# Tuning an antibody against a corrinoid protein domain

The target was the B12-binding N-terminal domain of the trimethylamine corrinoid protein from Methanosarcina barkeri. The site was a mostly helical surface, rich in aspartate and glutamate, and the binder was an antibody Fv.

Target sequence: MANKEEIIAKAKEAITDFDDELAEEVANEALAAGIDPVELIEKGFTAGMEEVGEKFGQGELFLPHVLAAAEAMNSGIKVITPEMEKRKSQTK

Starting design: VH: QVQLVQSGAEVKKPGASVKVSCKASGYSFLDSLINWVRQAPGQGLEWMGEIRLRSGTTYYDEKFQGRVTMTRDTSISTAYMELSRLRSDDTAVYYCARTILLYGLRLGYWGQGTTVTVSS VL: DIQMTQSPSFLSASVGDRVTITCRASQSVSSLLAWYQQKPEKAPKRLIYKASNLDSGVPSRFSGSGSGTEFTLTISSLQPEDFATYYCQQRNKYPHTFGQGTKLEIK

The two are predicted to dock like this:
């Protein structure tokens, strides 16, 4: 298994490269490795969206790239959401 | 029109290296990744690795540990796969396959294949 | 590595038959499963991506289903041009492994 930093870097790359399948793959990898879902979202997926947004604002990327990045992030979050809901239902 | 054109057939001795090229056309080169897949005679498809053309980031099957290098030259829209320390069981057809990441067209476009024969 | 096992390895069928090919993964691959068709001496052609999405230009007689560890490719009414070797590929974990293939022959 890759270490936590490698997994988070791969999650960021999935967003900046508009790769919905990699986003899903890395989300599954992160859950199997016991990585905190909140940390994966903030340091991986959201950090990637911030980079995409910055490049969009600079005219380096355009609306289709932003939409594709959002789609990739949604694909990763889709994997994580059931696990987060399961953890909430198990809280006493 | 999206096309991938590969370099020609190669005959090599054991211990040599081979470098196969894959020239892409028809879409923004950087919005793609290239997978390299090989097929030994009479056998199935074997995934070797991929390169993300925007970043140059690579992922390799551990099976090729230290023998494979995937690169690209963005100025001529060309990806490369180099396999070193060739063995007879590296005899195969080597394909490049392109995914257009922005539209999710995963391995939608394949090169014609490059036959590499390794014999003493 | 995730092992992908196809069944059957060989299939003999007649034009007009309904054909089903199964792909089983050694661990969950979510829905990140593709199907390819390869004719002799040709590069593979993608048919299905993400388990069930038909690629552009692929005839509607092809369909895919499944998630997790078990997936199927179905050809509802076999045509002469469908005699080929079929491969599944998972894309949920590096390396993105292929199944061993299913050769579909004329009966």
């Amino acid at each position: 298994m890759a270490n936590k930093e490698e997994i988070i870097a791969k999650a960021k790359e999935a967003i900046t490269d508009f790769d919905d399948e990699l986003a899903e793959e890395v989300a599954n990898e992160a859950l199997a490795a016991g990585i905190d879902p909140v940390e994966l979202i903030e340091k991986g997926f959201t950090a990637g969206m911030e980079e995409v947004g910055e490049k969009f604002g600079q005219g380096e990327l355009f609306l289709p790239h932003v939409l594709a990045a959002a789609e990739a992030m949604n694909s990763g979050i889709k994997v994580i959401t059931p696990e987060m809901e399961k953890r909430k239902s198990q809280t006493k | 029109q999206v096309q991938l054109v590969q370099s020609g057939a190669e005959v090599k001795k054991p211990g040599a290296s081979v470098k196969v090229s894959c020239k892409a056309s028809g879409y923004s080169f950087l919005d793609s990744l290239i997978n390299w897949v090989r097929q030994a005679p009479g056998q199935g498809l074997e995934w070797m690795g991929e390169i993300r053309l925007r970043s140059g980031t690579t992922y390799y099957d551990e099976k090729f540990q230290g023998r494979v290098t995937m690169t690209r030259d963005t100025s001529i829209s060309t990806a490369y796969m180099e396999l070193s320390r060739l063995r007879s069981d590296d005899t195969a057809v080597y394909y490049c396959a392109r995914t257009i990441l922005l539209y999710g067209l995963r391995l939608g476009y394949w090169g014609q294949g490059t036959t590499v024969t390794v014999s003493s | 590595d995730i092992q992908m096992t196809q069944s059957p390895s060989f299939l003999s069928a007649s034009v007009g038959d309904r054909v089903t090919i199964t792909c089983r993964a050694s661990q969950s691959v979510s829905s990140l499963l593709a199907w390819y068709q390869q004719k002799p001496e040709k590069a593979p052609k993608r048919l299905i991506y993400k388990a069930s999405n038909l690629d552009s230009g692929v005839p509607s007689r092809f369909s895919g289903s499944g998630s997790g560890t078990e997936f199927t490719l179905t050809i509802s009414s076999l045509q002469p041009e469908d005699f080929a070797t079929y491969y599944c590929q998972q894309r949920n974990k590096y390396p993105h492994t292929f199944g061993q293939g299913t050769k579909l022959e004329i009966k």

All structures were modeled, and every binding outcome is a prediction, not a measurement. Numbering is sequential along each chain, and binder residues are marked VH or VL.

Initially, VH R52 formed salt bridges with target D17 and D19, while VH R106, VL K50 and VL R91 paired with the acidic stretch from target D19 to E21. VL L32 lay against target E21, E24 and E25.

## Round 1: VH Y103V

Introducing VH Y103V slightly increased predicted affinity. The tyrosine, in CDR-H3, had made no lasting contact, whereas valine nestled against target L67 and A68. A compact hydrophobic group plausibly suited this nonpolar patch. The mutation entered the working design.

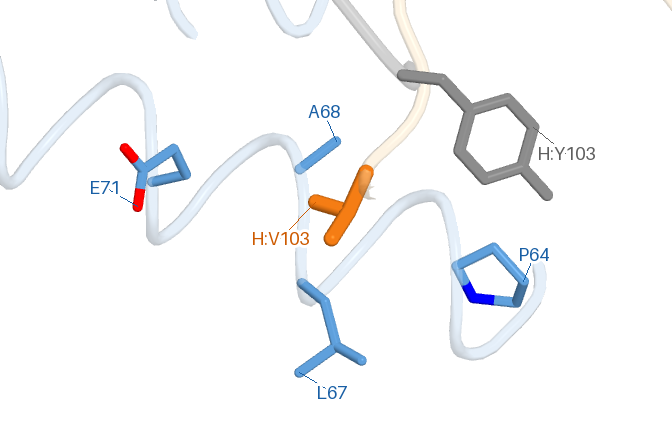
VH Y103V near target P64, L67, A68 and E71, with the old binder overlaid on the new pose (old side chain gray, new orange, target residues blue). Here and below, any dashes link polar atoms that lie close in one sampled model; the text goes by what most predictions agree on, which may be fewer bonds.

## Round 2: VL L32P

The outcome of VL L32P was a predicted loss of binding. In CDR-L1, leucine had spanned target E21, E24 and E25, but proline reached only E21. Glutamates offer nonpolar methylene groups beneath their charges, and leucine probably covered these better. Leucine stayed.

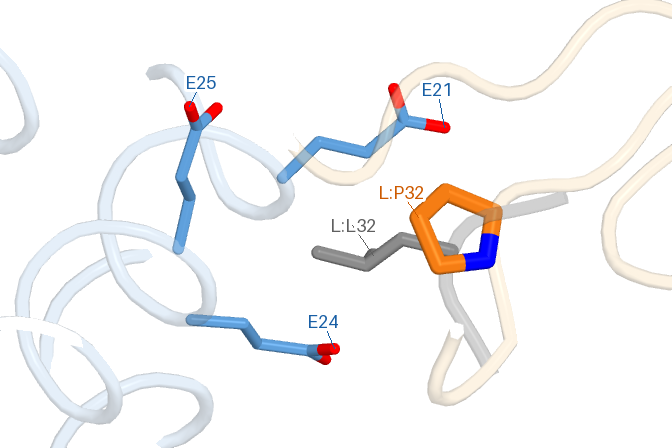
VL L32P beside target E21, E24 and E25.

## Round 3: VH R106H + VL K50N

Here VH R106H + VL K50N was examined, and modeled binding was greatly diminished. Both original residues, in CDR-H3 and CDR-L2, had formed salt bridges with target D20. The variant could not be placed reliably on the target and was discarded. Losing two positive charges opposite an acidic surface was a likely cause, although their shares could not be separated.

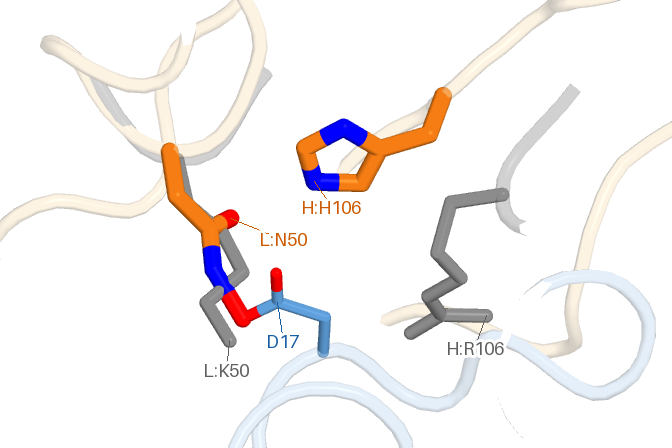
VH R106H + VL K50N with target D17, the old binder overlaid on the new pose.

## Round 4: VH R52S

Against the working design, VH R52S lost heavily on predicted binding. This CDR-H2 arginine had paired with target D17 and D19 and rested against E13 and L22. With serine, no dependable binding arrangement emerged, suggesting that arginine's charge and reach helped anchor the antibody. Arginine was retained.

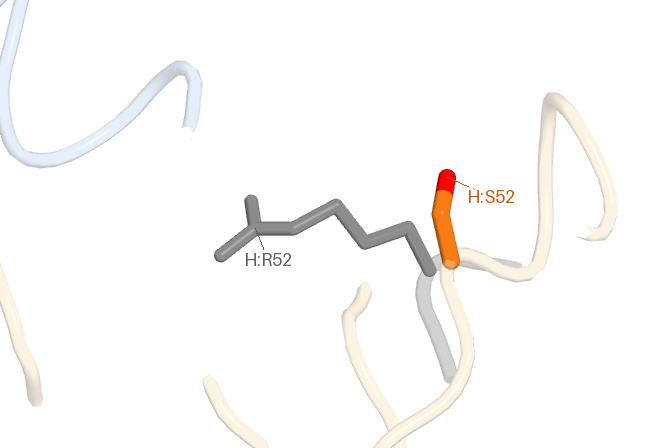
VH R52S, the old binder overlaid on the new pose, with no target residue near enough to draw.

## Round 5: VL L32G

Introducing VL L32G decreased computed affinity. Glycine kept none of leucine's packing against target E21, E24 and E25, and neighboring VL S30 lost its hydrogen bond to target E24. As with proline, poorer coverage of the glutamates seemed responsible, and the mutation was dropped.

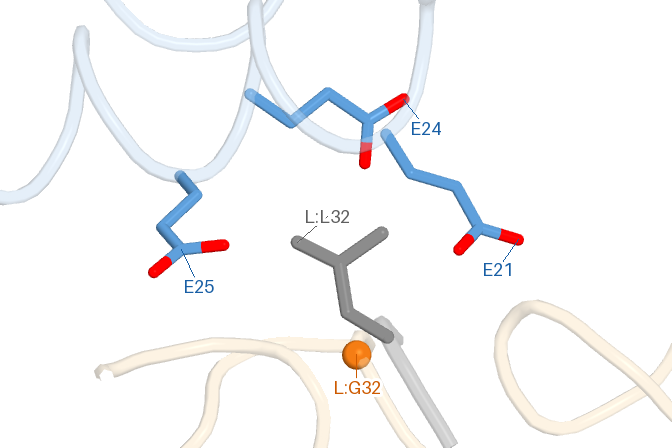
VL L32G beside target E21, E24 and E25.

## Round 6: VH V103L + VL K50R

The outcome of VH V103L + VL K50R was weaker predicted binding. Leucine lost valine's contacts with target L67 and A68. Arginine preserved the salt bridge to target D20 and added one to E24, but approached the like-charged target K78. Either lost packing or repulsion could have outweighed the added bridge, and neither mutation was kept.

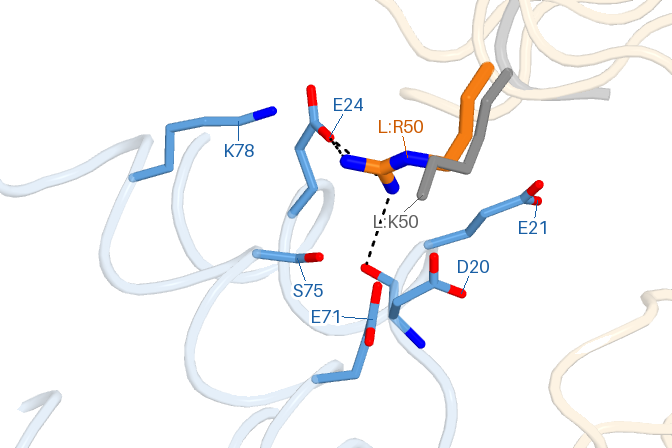
VL K50R among target D20, E21, E24 and K78.

## Round 7: VL K50H

When VL K50H was examined, modeled binding was probably diminished. Lysine's salt bridge with target D20 and packing against E21 gave way to a hydrogen bond with E24. Histidine, shorter and mostly neutral, appeared a poorer partner for these acids, so lysine remained.

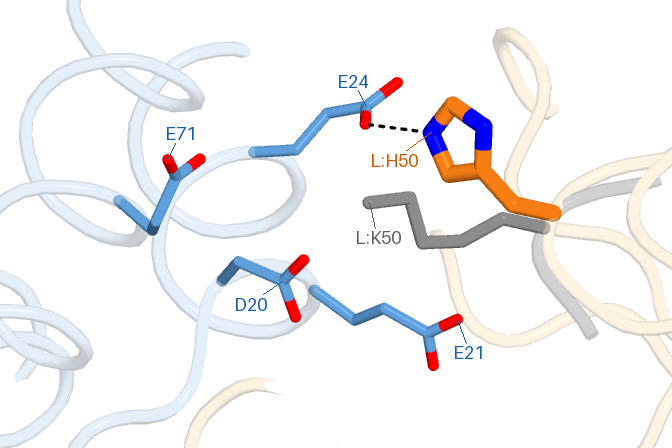
VL K50H near target D20, E21, E24 and E71.

## Round 8: VH L102G

Against the working design, VH L102G won on predicted binding and was adopted. The CDR-H3 leucine had leaned on target H65, whereas glycine only grazed F18, P64, H65 and A68. These contacts did not explain the gain, though glycine may have let the loop settle more comfortably.

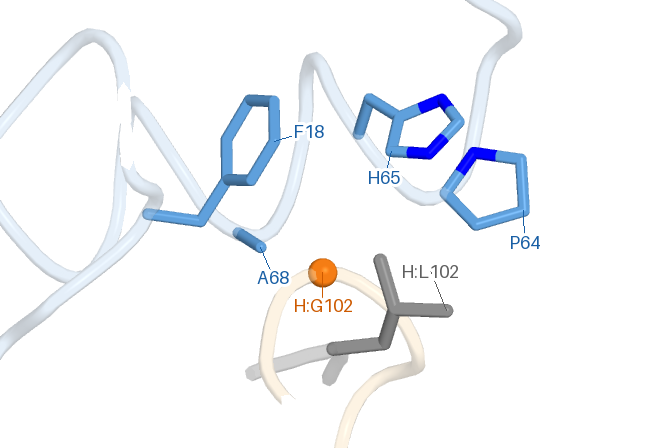
VH L102G facing target F18, P64, H65 and A68.

## Round 9: VH G102F

Introducing VH G102F lowered predicted affinity. Despite the nonpolar groups nearby, phenylalanine found no stable contact in place of glycine's light ones, and VH D31 lost a hydrogen bond to target H65. The position apparently accommodated bulk poorly, and glycine stayed.

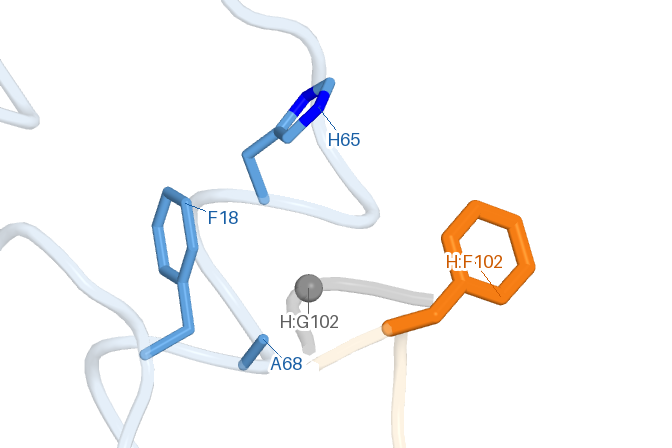
VH G102F near target F18, H65 and A68.

## Round 10: VL S31G + VL L32Y

The outcome of VL S31G + VL L32Y was a large loss of computed binding. Glycine gave up serine's marginal contact with target E24. Tyrosine hydrogen-bonded to E24 and reached target D20, but left E25. Several VH contacts also shifted, so the larger ring may have disturbed the fit, although its effect was not isolated. The pair was rejected.

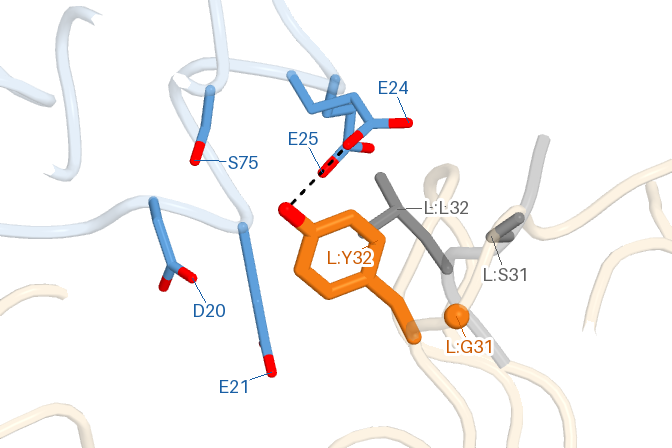
VL S31G + VL L32Y beside target D20, E21, E24 and E25.

## Round 11: VH G108A

Here VH G108A was examined, and predicted binding was diminished. Neither residue at this CDR-H3 position held a contact with the target. Other contacts rearranged, with VH L101 leaving target F18, which suggested that the added methyl group acted through loop shape. Glycine was kept.

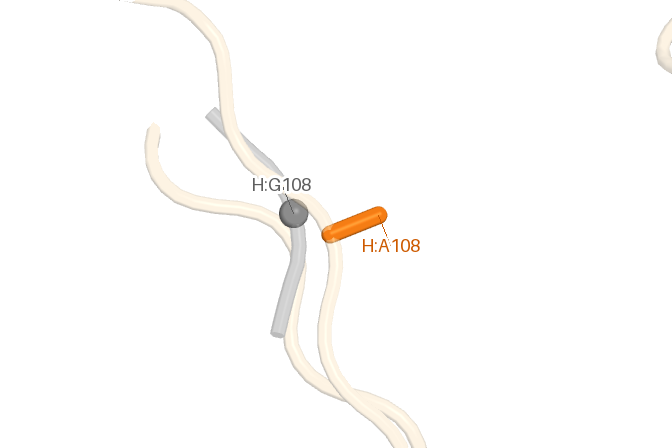
VH G108A, with no target residue close enough to show.

## Round 12: VH S55K + VH L105V

Against the working design, VH S55K + VH L105V came out ahead on modeled binding. In CDR-H2, serine's hydrogen bond to target E13 became a glancing lysine contact, while neither residue at VH 105, in CDR-H3, engaged the target steadily. Direct contacts therefore offered no explanation. Longer-range attraction to the acidic surface or altered loop shape may have helped, but neither mutation could be credited alone. Both were carried forward.

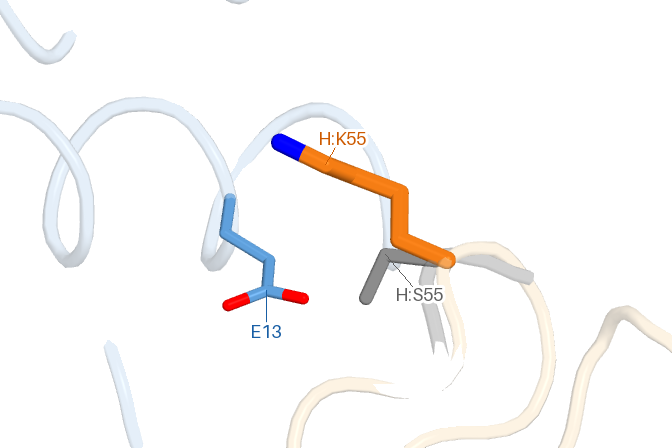
VH S55K beside target E13.

## Round 13: VL L32D + VL N92F

Introducing VL L32D + VL N92F probably decreased predicted affinity. Aspartate replaced leucine's packing with a negative charge near target E24, and in CDR-L3, phenylalanine traded a hydrogen bond with target N28 for packing against it. VL K50 also lost its salt bridge to target D20. Repulsion was a plausible contributor, and the pair was set aside.

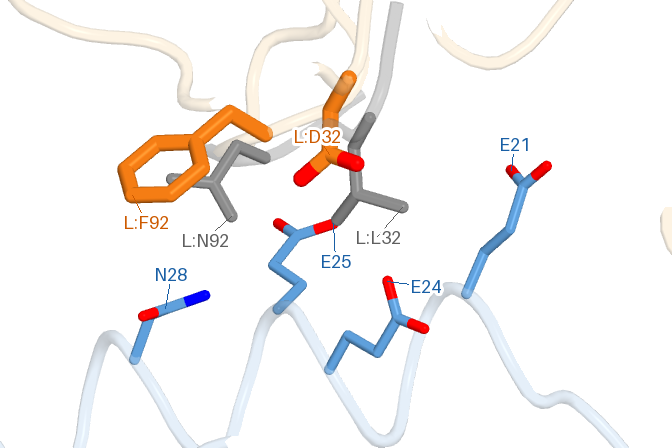
VL L32D + VL N92F near target E21, E24, E25 and N28.

## Round 14: VH G102L

The outcome of VH G102L was a loss of modeled binding. The restored leucine, like glycine, only brushed target F18, H65 and A68, while VH R106 lost its salt bridge to target D19 and VH D31 its hydrogen bond to target H65. Bulk again seemed to unsettle other contacts, so glycine remained.

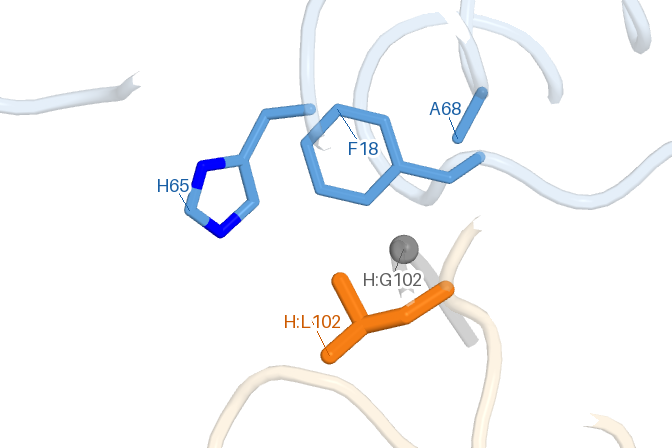
VH G102L facing target F18, H65 and A68.

## Round 15: VH R106D + VL L32V

Here VH R106D + VL L32V was examined, and predicted binding fell sharply. Arginine had formed salt bridges with target D19, D20 and E21, whereas aspartate made no persistent contact. Valine still met target E21 and E24 but missed E25. Charge reversal was the likelier main cause, though it was not tested alone. Neither mutation was adopted.

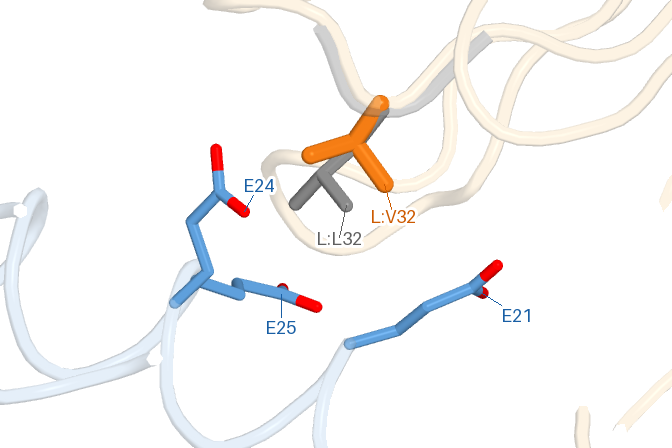
VL L32V beside target E21, E24 and E25.

## The final design and what the target favored

The best design was that of round 12, carrying VH S55K + L102G + Y103V + L105V with VL unchanged. It was predicted to bind far better than the start, through a confidently modeled interface.

Final design: VH: QVQLVQSGAEVKKPGASVKVSCKASGYSFLDSLINWVRQAPGQGLEWMGEIRLRKGTTYYDEKFQGRVTMTRDTSISTAYMELSRLRSDDTAVYYCARTILGVGVRLGYWGQGTTVTVSS VL: DIQMTQSPSFLSASVGDRVTITCRASQSVSSLLAWYQQKPEKAPKRLIYKASNLDSGVPSRFSGSGSGTEFTLTISSLQPEDFATYYCQQRNKYPHTFGQGTKLEIK

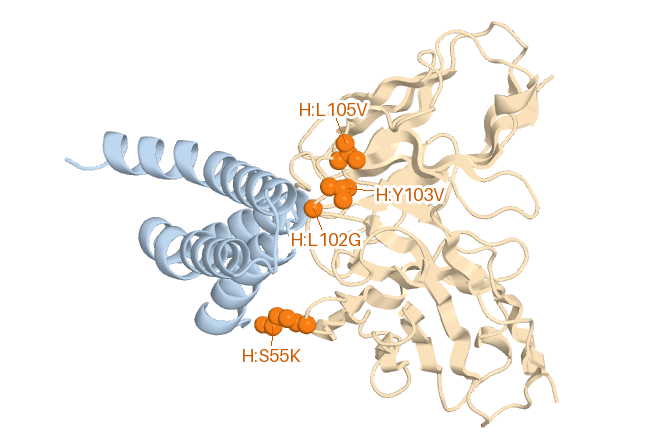
The final complex, with the target pale blue, the binder pale orange and side chains that differ from the start as orange spheres.

The predictions favored long, positively charged side chains opposite target D17, D19, D20 and E21: arginine at VH 52 and VH 106, and probably lysine at VL 50. They also favored leucine at VL 32, spanning target E21, E24 and E25. VL R91 and the CDR-L3 hydrogen bonds to target E25 supported the modeled interface but went untested.

In CDR-H3, the models preferred glycine at VH 102 and VH 108 and, slightly, valine at VH 103. Lysine at VH 55 and valine at VH 105 were supported only as a pair. The predictions argued against removing or reversing the positive charges, placing an acid or a much smaller or larger residue at VL 32, and adding bulk at either glycine.